A binder for AP-4 complex subunit sigma-1 faces a mixed chemical problem. The site combines an exposed strand edge, whose backbone offers hydrogen bonds, with helices on which nonpolar patches lie among acidic and basic side chains. Covering such a surface displaces water, so the polar groups that become buried need new partners.

The target sequence is: MPGRKVVERGRYEEFTVEEENARDCVKRLRSDKIAESLFMLKFILLVNKQGQTRLAQYYEHPEHDRVSVERDIIRKCLAREDSQVGHCSFLEYKNFKLVYRRYASLYFIVGVDHTENELAILELIHNIVETYDKYFDKVCELDIMFNLDKAYMILEEMVMNGRIVEMNQNRILLPIRVMDQAAQ

The starting design, a 65-residue minibinder, is: PLRIYIAKSADPKVRKRVKKLLRLIKKYRKNKEISYLLARRMFRMLERKNLAAIVDDGEIEIIEN

Computed backbone of the complex, before any changes:
């Protein structure tokens, strides 16, 4: 049982965690943070056919014009070649690259540093879709809209601080499914 | 020992989920993979929300903004 006490003044709740696996997890997470300085994703966007953002995860501190830049990125990605179904698309945009692909009613748009391998990002997008499909049973736009917190949790298991940290779908979904089974 | 401090002003959903995860980590403590992945989910949630601090043997922590 993790130890528990109320921190002074009632502002904080304190938990003591004695489980060895949790301590080992902290060590691994700190080691992973040291490696996070290279080849970072800048953002992940999920956008519908009308250009409305359904999910936005930014990993870099935004510039002053985030809304304007996001809108411009979405417009450019959606305007390119709808007739090329199944094609992966790459765009140069200012100081980064855009990798995007459509799945069902959603466009997945990822911004990455110029040095990143575009094929690895396409594999990430594919894995995101497959993981969502496993969790939501054929994911659609409404699943994201009505379960945004779960959609973010899944992405956070895969990408943390702009780095791809997990690609195994079972390991991605396991903690989330265990939490779901432990009904309130 | 590892200590976690969570602001009482934090989003009630986040606080509830952390408490659930702590219980589950203890429940599954004999299964290394399950308890590790549960802990990982909890720490990623805490770190990302900036609503908590993790203190382990003098290591620097993140405090609520």
């Amino acid at each position: 049982m993790p130890g528990r006490k109320v921190v002074e003044r009632g502002r904080y709740e304190e938990f003591t965690v004695e489980e060895e696996n949790a301590r080992d997890c902290v060590k691994r997470l700190r080691s992973d943070k040291i490696a996070e300085s290279l080849f970072m994703l800048k953002f992940i966007l999920l956008v519908n056919k009308q250009g409305q953002t359904r999910l936005a995860q930014y990993y870099e501190h935004p510039e002053h014009d985030r809304v304007s830049v996001e809108r411009d990125i979405i417009r450019k990605c959606l305007a390119r070649e709808d007739s090329q179904v199944g094609h992966c698309s790459f765009l140069e945009y200012k100081n980064f690259k855009l990798v995007y692909r459509r799945y069902a009613s959603l466009y997945f748009i990822v911004g990455v540093d110029h040095t990143e391998n575009e094929l690895a990002i396409l594999e990430l997008i594919h894995n995101i879709v497959e993981t969502y499909d496993k969790y939501f049973d054929k994911v659609c736009e409404l699943d994201i809209m009505f379960n945004l917190d779960k959609a973010y949790m899944i992405l956070e298991e895969m990408v943390m601080n702009g780095r791809i940290v997990e690609m195994n779908q079972n390991r991605i979904l396991l903690p989330i499914r265990v939490m779901d089974q432990a009904a309130q | 020992p590892l200590r976690i401090y969570i602001a009482k002003s934090a989003d009630p959903k986040v606080r509830k989920r952390v408490k659930k995860l702590l219980r589950l980590i203890k429940k599954y403590r004999k299964n290394k993979e399950i308890s590790y992945l549960l802990a990982r989910r909890m720490f990623r949630m805490l770190e990302r929300k900036n609503l908590a601090a993790i203190v382990d043997d003098g290591e620097i922590e993140i405090i609520e903004n």

Every structure and outcome here is a computational prediction, untested by experiment. Each variant is made from the running best, initially the starting design. Residues belong to the binder unless marked as the target's.

What does E33->Q do in the second helix, where the glutamate forms a salt bridge with target R171? Computed binding goes down sharply, and the variant has no reliable placement. Glutamine is similar in size but uncharged, which suggests that the charge pairing matters.

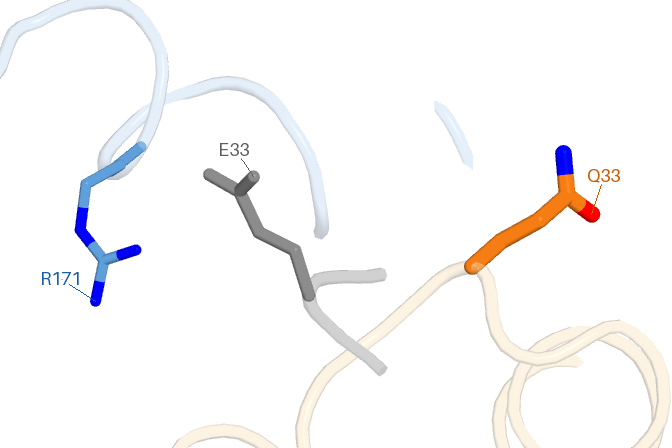
E33->Q beside target R171, with the old side chain gray, the new one orange and the target blue. The close-ups each come from a single predicted structure, whose polar contacts are dashed; only those that persist from model to model count as bonds in the text.

How does L37->Y fare, given that this second-helix leucine rests against target R171, L174 and P175? It ranks far worse, leaving the binding mode uncertain. A bulky aromatic ring with a hydroxyl probably fits poorly in a space that suits leucine.

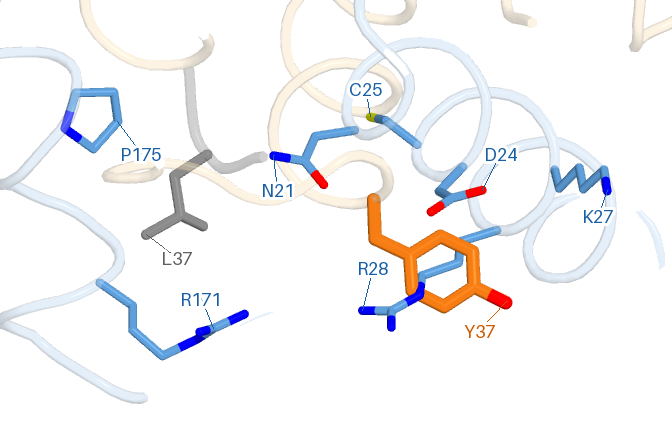
L37->Y among target C25, R28, R171 and P175.

On the first strand, what follows from R3->I, which replaces an arginine that lies against target E14 and forms a salt bridge with it? The substitution is predicted to be beneficial and joins the running best. Isoleucine still touches target E14. Its branched side chain favors strands, which may outweigh the lost charge pair.

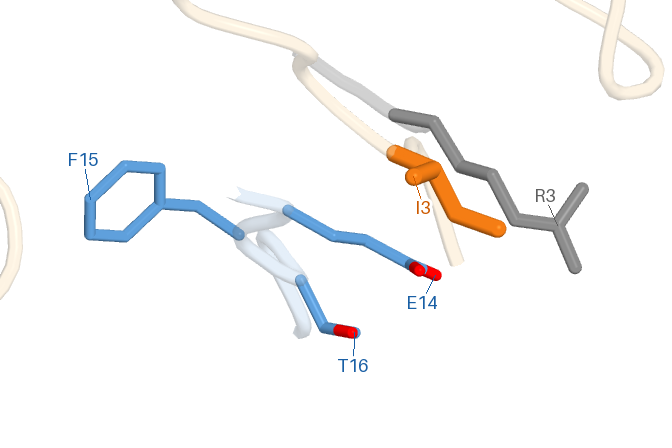
R3->I next to target E14, F15 and T16.

What happens with L38->T, at a second-helix leucine that meets target P175 and V178? The predicted effect is strongly deleterious, with no dependable pose. Threonine is shorter and more polar, so it likely covers this nonpolar patch poorly.

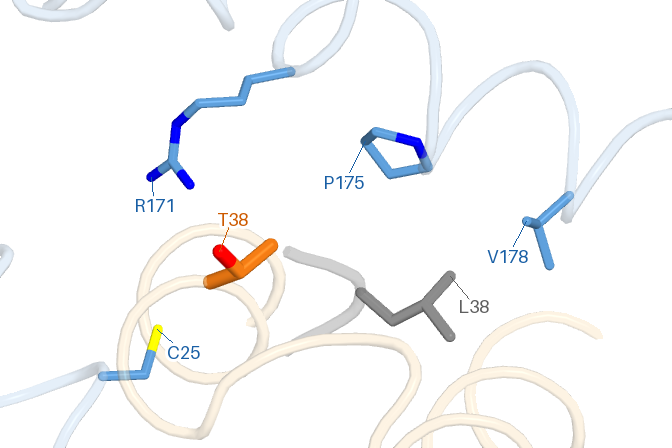
L38->T near target P175 and V178.

How do I6->V and L21->E act together, when I6 pairs its backbone with target E13 and touches target F15, and first-helix L21 contacts target M179? They are predicted to be neutral, and the running best stays. V6 keeps the strand contacts, while E21 only grazes target M179. Nearby, V18 gains contact with target F15, but R17 loses target D149 and M153, and L24 loses target V178. The first helix seems to tolerate some rearrangement.

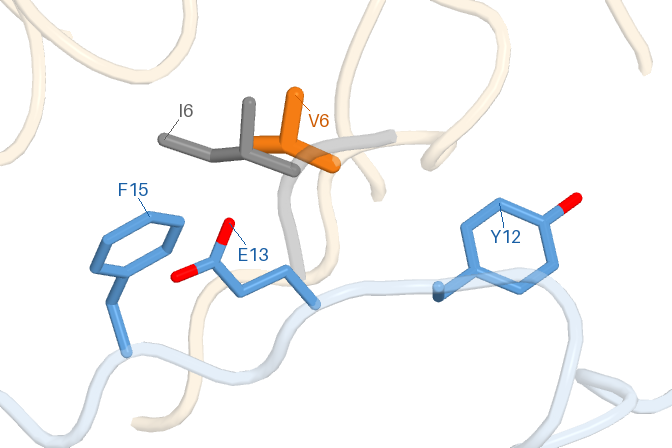
I6->V alongside target Y12, E13 and F15.

In the second helix, Y36 leans on target C25 and R28, while R44 forms a salt bridge with target E157, touches target M160 and hydrogen-bonds to the target backbone. What comes of Y36->M with R44->D? Computed binding falls steeply, and no trustworthy pose emerges. Repulsion between aspartate and target E156 and E157 is plausible, though neither substitution is tested alone.

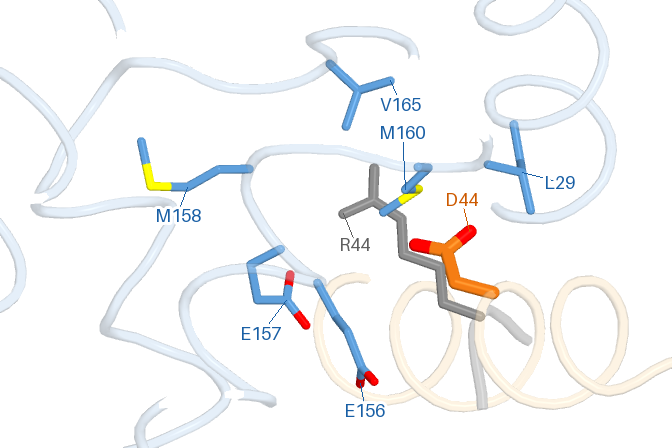
R44->D facing target E156, E157 and M160.

What about Y36->V by itself, replacing that same ring against target C25 and R28? This variant ranks about the same and is not kept. Valine touches target N21 and C25, and F43 and I54 reach target R30, while S35 loses its hydrogen bond to target N21. Such gains and losses may cancel, and the ring appears dispensable.

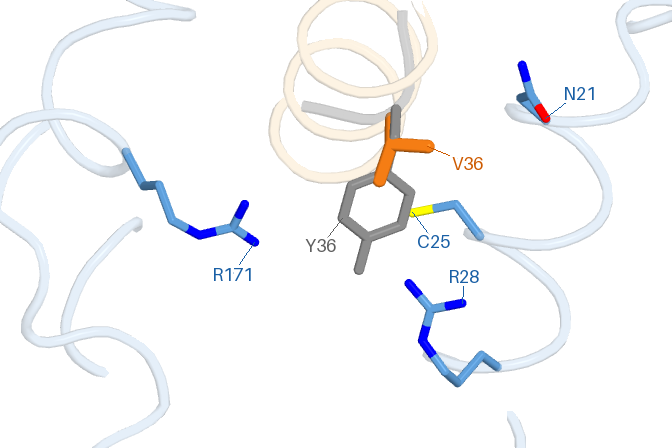
Y36->V with target N21, C25 and R28.

What is the joint effect of P1->L, K19->L, K32->L and E33->R? Beforehand, terminal P1 and second-helix K32 only brush the target, first-helix K19 pairs with target E13 and touches target F15, and E33 pairs with target R171. The combination ranks far worse and cannot be placed with confidence. It removes salt bridges and sets a positive charge by target R171, consistent with the E33->Q result, but the blame cannot be apportioned.

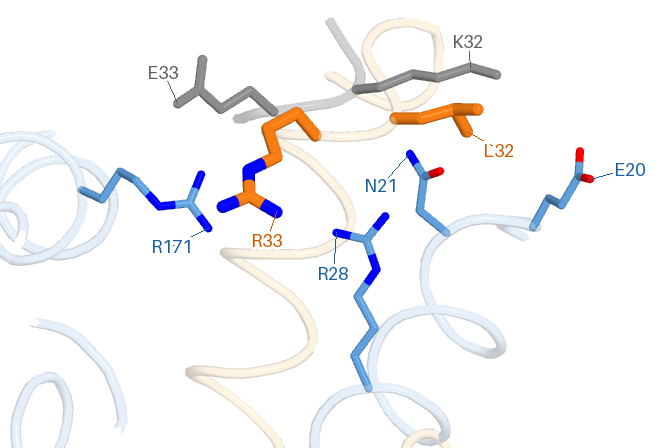
K32->L and E33->R near target N21, R28 and R171.

How does the interface respond to L37->R, at the leucine lying on target R171, L174 and P175? Computed binding drops a long way, with no clear pose. Repulsion from target R171 may contribute, but since tyrosine also fares badly, the simpler inference is a need for a compact nonpolar side chain.

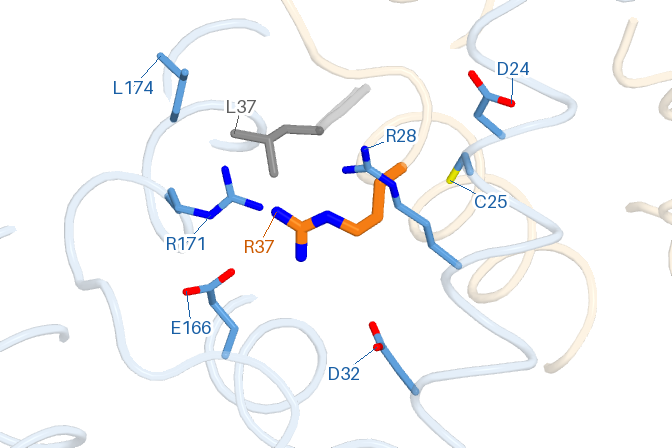
L37->R amid target R28, E166, R171 and L174.

A turn further along, R41 forms salt bridges with target E156 and E157, hydrogen-bonds to the backbone of target M153 and touches target P175. What does R41->E bring? It is predicted to be highly deleterious, and the complex is left unresolved. Reversing the charge probably turns attraction to this acidic patch into repulsion.

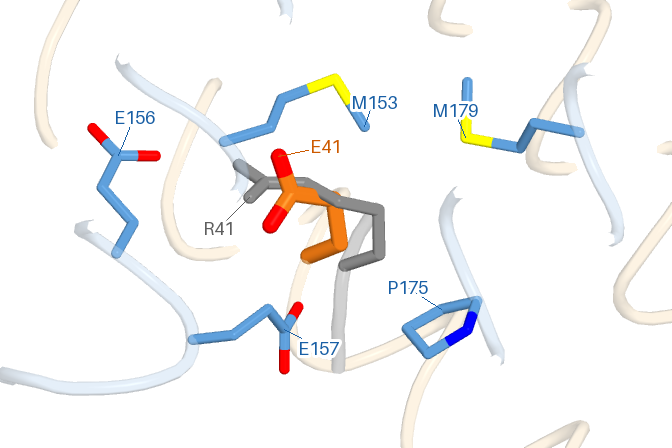
R41->E opposite target M153, E156 and E157.

Where do Y28->H and I62->F lead, with first-helix Y28 against target V178 and third-strand I62 lacking any lasting target contact? Computed binding goes up, and both enter the running best. H28 scarcely reaches target V178, while F62 settles against target K5. A ring along the lysine's hydrocarbon stem could help, but either substitution might be responsible.

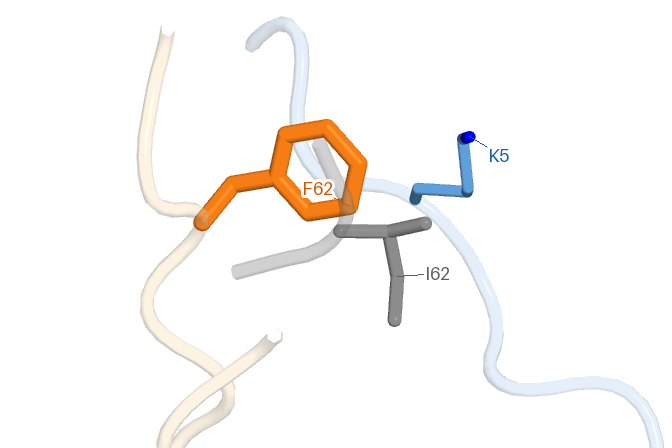
I62->F beside target K5.

What results from Y36->Q, now that the tyrosine touches target C25 and R28 and also hydrogen-bonds to the latter? The variant ranks worse and is set aside. Glutamine contacts target N21 instead, and F43 also loses target C25. Since valine keeps contact with that cysteine and is tolerated, nonpolar cover there may matter more than the ring.

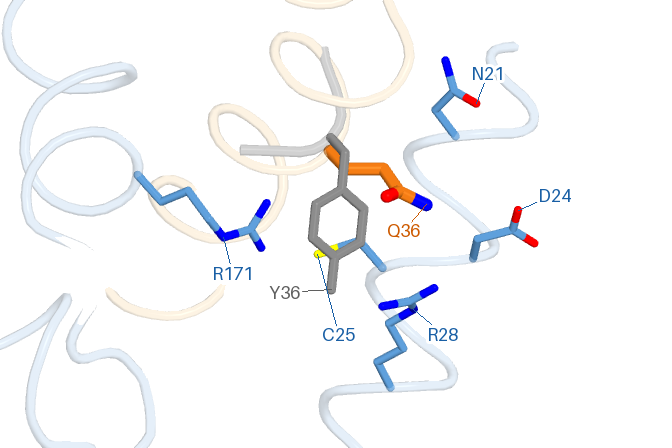
Y36->Q among target N21, C25 and R28.

How do I3->N and L21->V fare, replacing residues that touch target E14 and M179 respectively? Together they are predicted to be severely deleterious, without a credible pose. Asparagine is a poor strand former, and position 21 accepts glutamate in an earlier pair, so I3->N is the likelier cause, although it is not isolated.

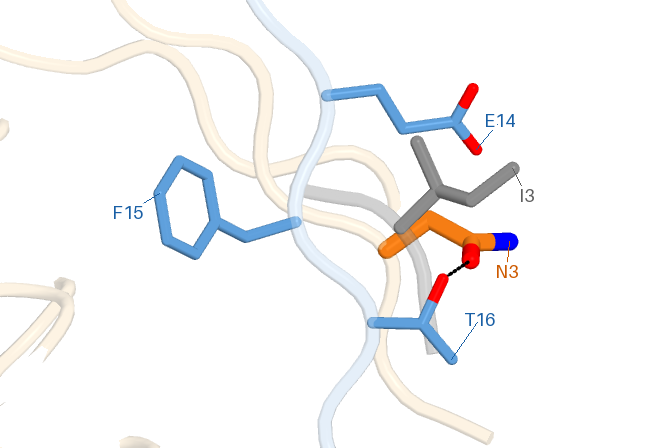
I3->N by target E14, F15 and T16.

What does R48->A do, at a second-helix arginine that contacts target E156 and pairs with its charge? It ranks better and is carried forward. Alanine still touches target E156, and R44 gains target V165, while F62 loses target K5 and E61 loses target R30. The contacts do not clearly explain the gain, though a small helix-favoring residue may let the helix seat more comfortably.

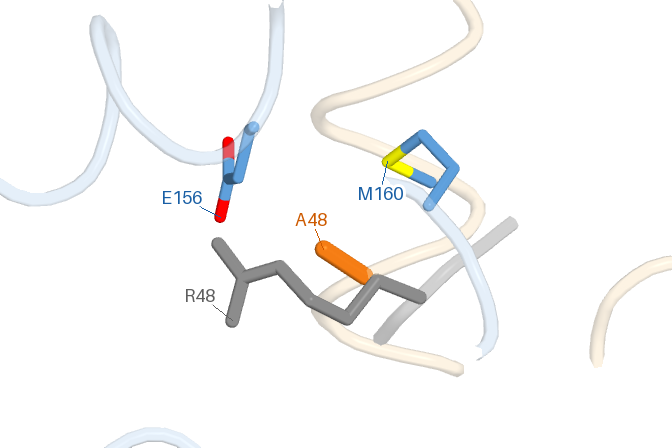
R48->A near target E156 and M160.

What happens when I6->V, A7->P, I60->L and I63->R come together? On the first strand, I6 meets target E13 and F15 and A7 meets target Y12; third-strand I60 skims target V26, and loop residue I63 has no consistent partner. Computed binding rises, making this the running best. V6 and P7 preserve their contacts, L60 rests on target V26, R63 grazes target Y12, and E64 gains a salt bridge with target R11. Better packing or stiffening by proline may contribute, but no single substitution can be credited.

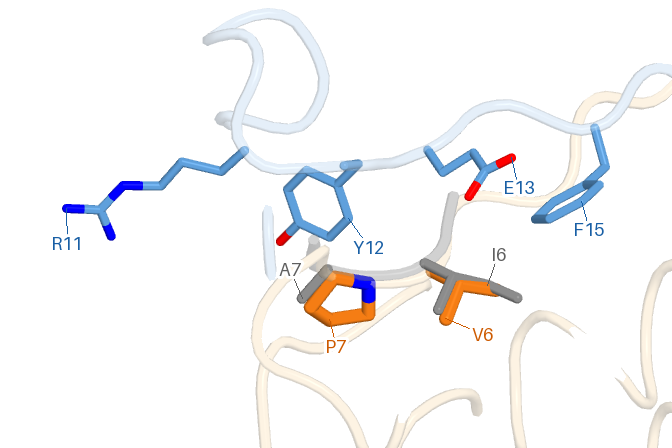
I6->V and A7->P along target R11, Y12, E13 and F15.

How does R44->H compare, when the arginine bonds to both the side chain and backbone of target E157 and touches target M160 and V165? Computed binding is essentially unchanged, so arginine stays. Histidine hydrogen-bonds to target E157 and still touches target M160, suggesting that a polar partner can stand in for the salt bridge.

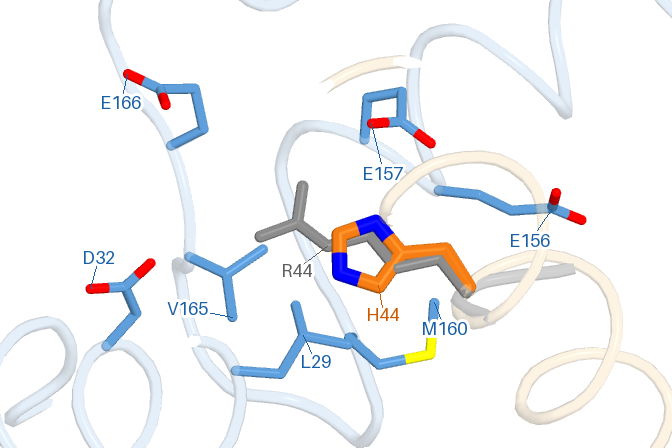
R44->H with target E157, M160 and V165.

The overall best design carries R3->I, I6->V, A7->P, Y28->H, R48->A, I60->L, I62->F and I63->R. It ranks far better than the start, and its interface is predicted with confidence.

Its sequence is: PLIIYVPKSADPKVRKRVKKLLRLIKKHRKNKEISYLLARRMFRMLEAKNLAAIVDDGELEFREN

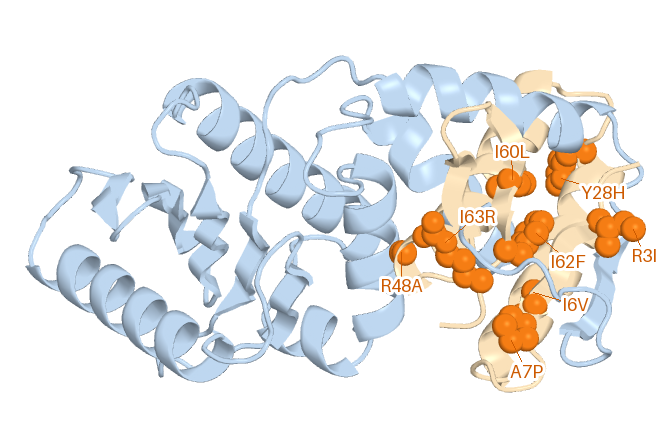
The whole final complex, with the target pale blue, the binder pale orange and side chains that differ from the start as orange spheres.

The predictions favor a binder that pairs a strand with the target's strand edge and lays a helix across its charged and nonpolar patches. Positions 2, 4, 6 and 8 supply backbone hydrogen bonds to target V17, F15, E13 and R11, and strand-favoring isoleucine is preferred to arginine at 3. On the second helix, they favor an acid at 33 for target R171, leucines at 37 and 38 around target P175, and arginine at 41 for target E156 and E157.

There is more freedom at 36, where tyrosine or valine covers target C25, and at 44, where arginine or histidine engages target E157. Alanine outranks arginine at 48, so not every modelled salt bridge is worth keeping. The predictions argue against removing the charge at 33, reversing it at 41, or placing glutamine at 36, a bulky or charged residue at 37, or a small polar one at 38. Less certainly, they also disfavor asparagine at 3 and an acid at 44.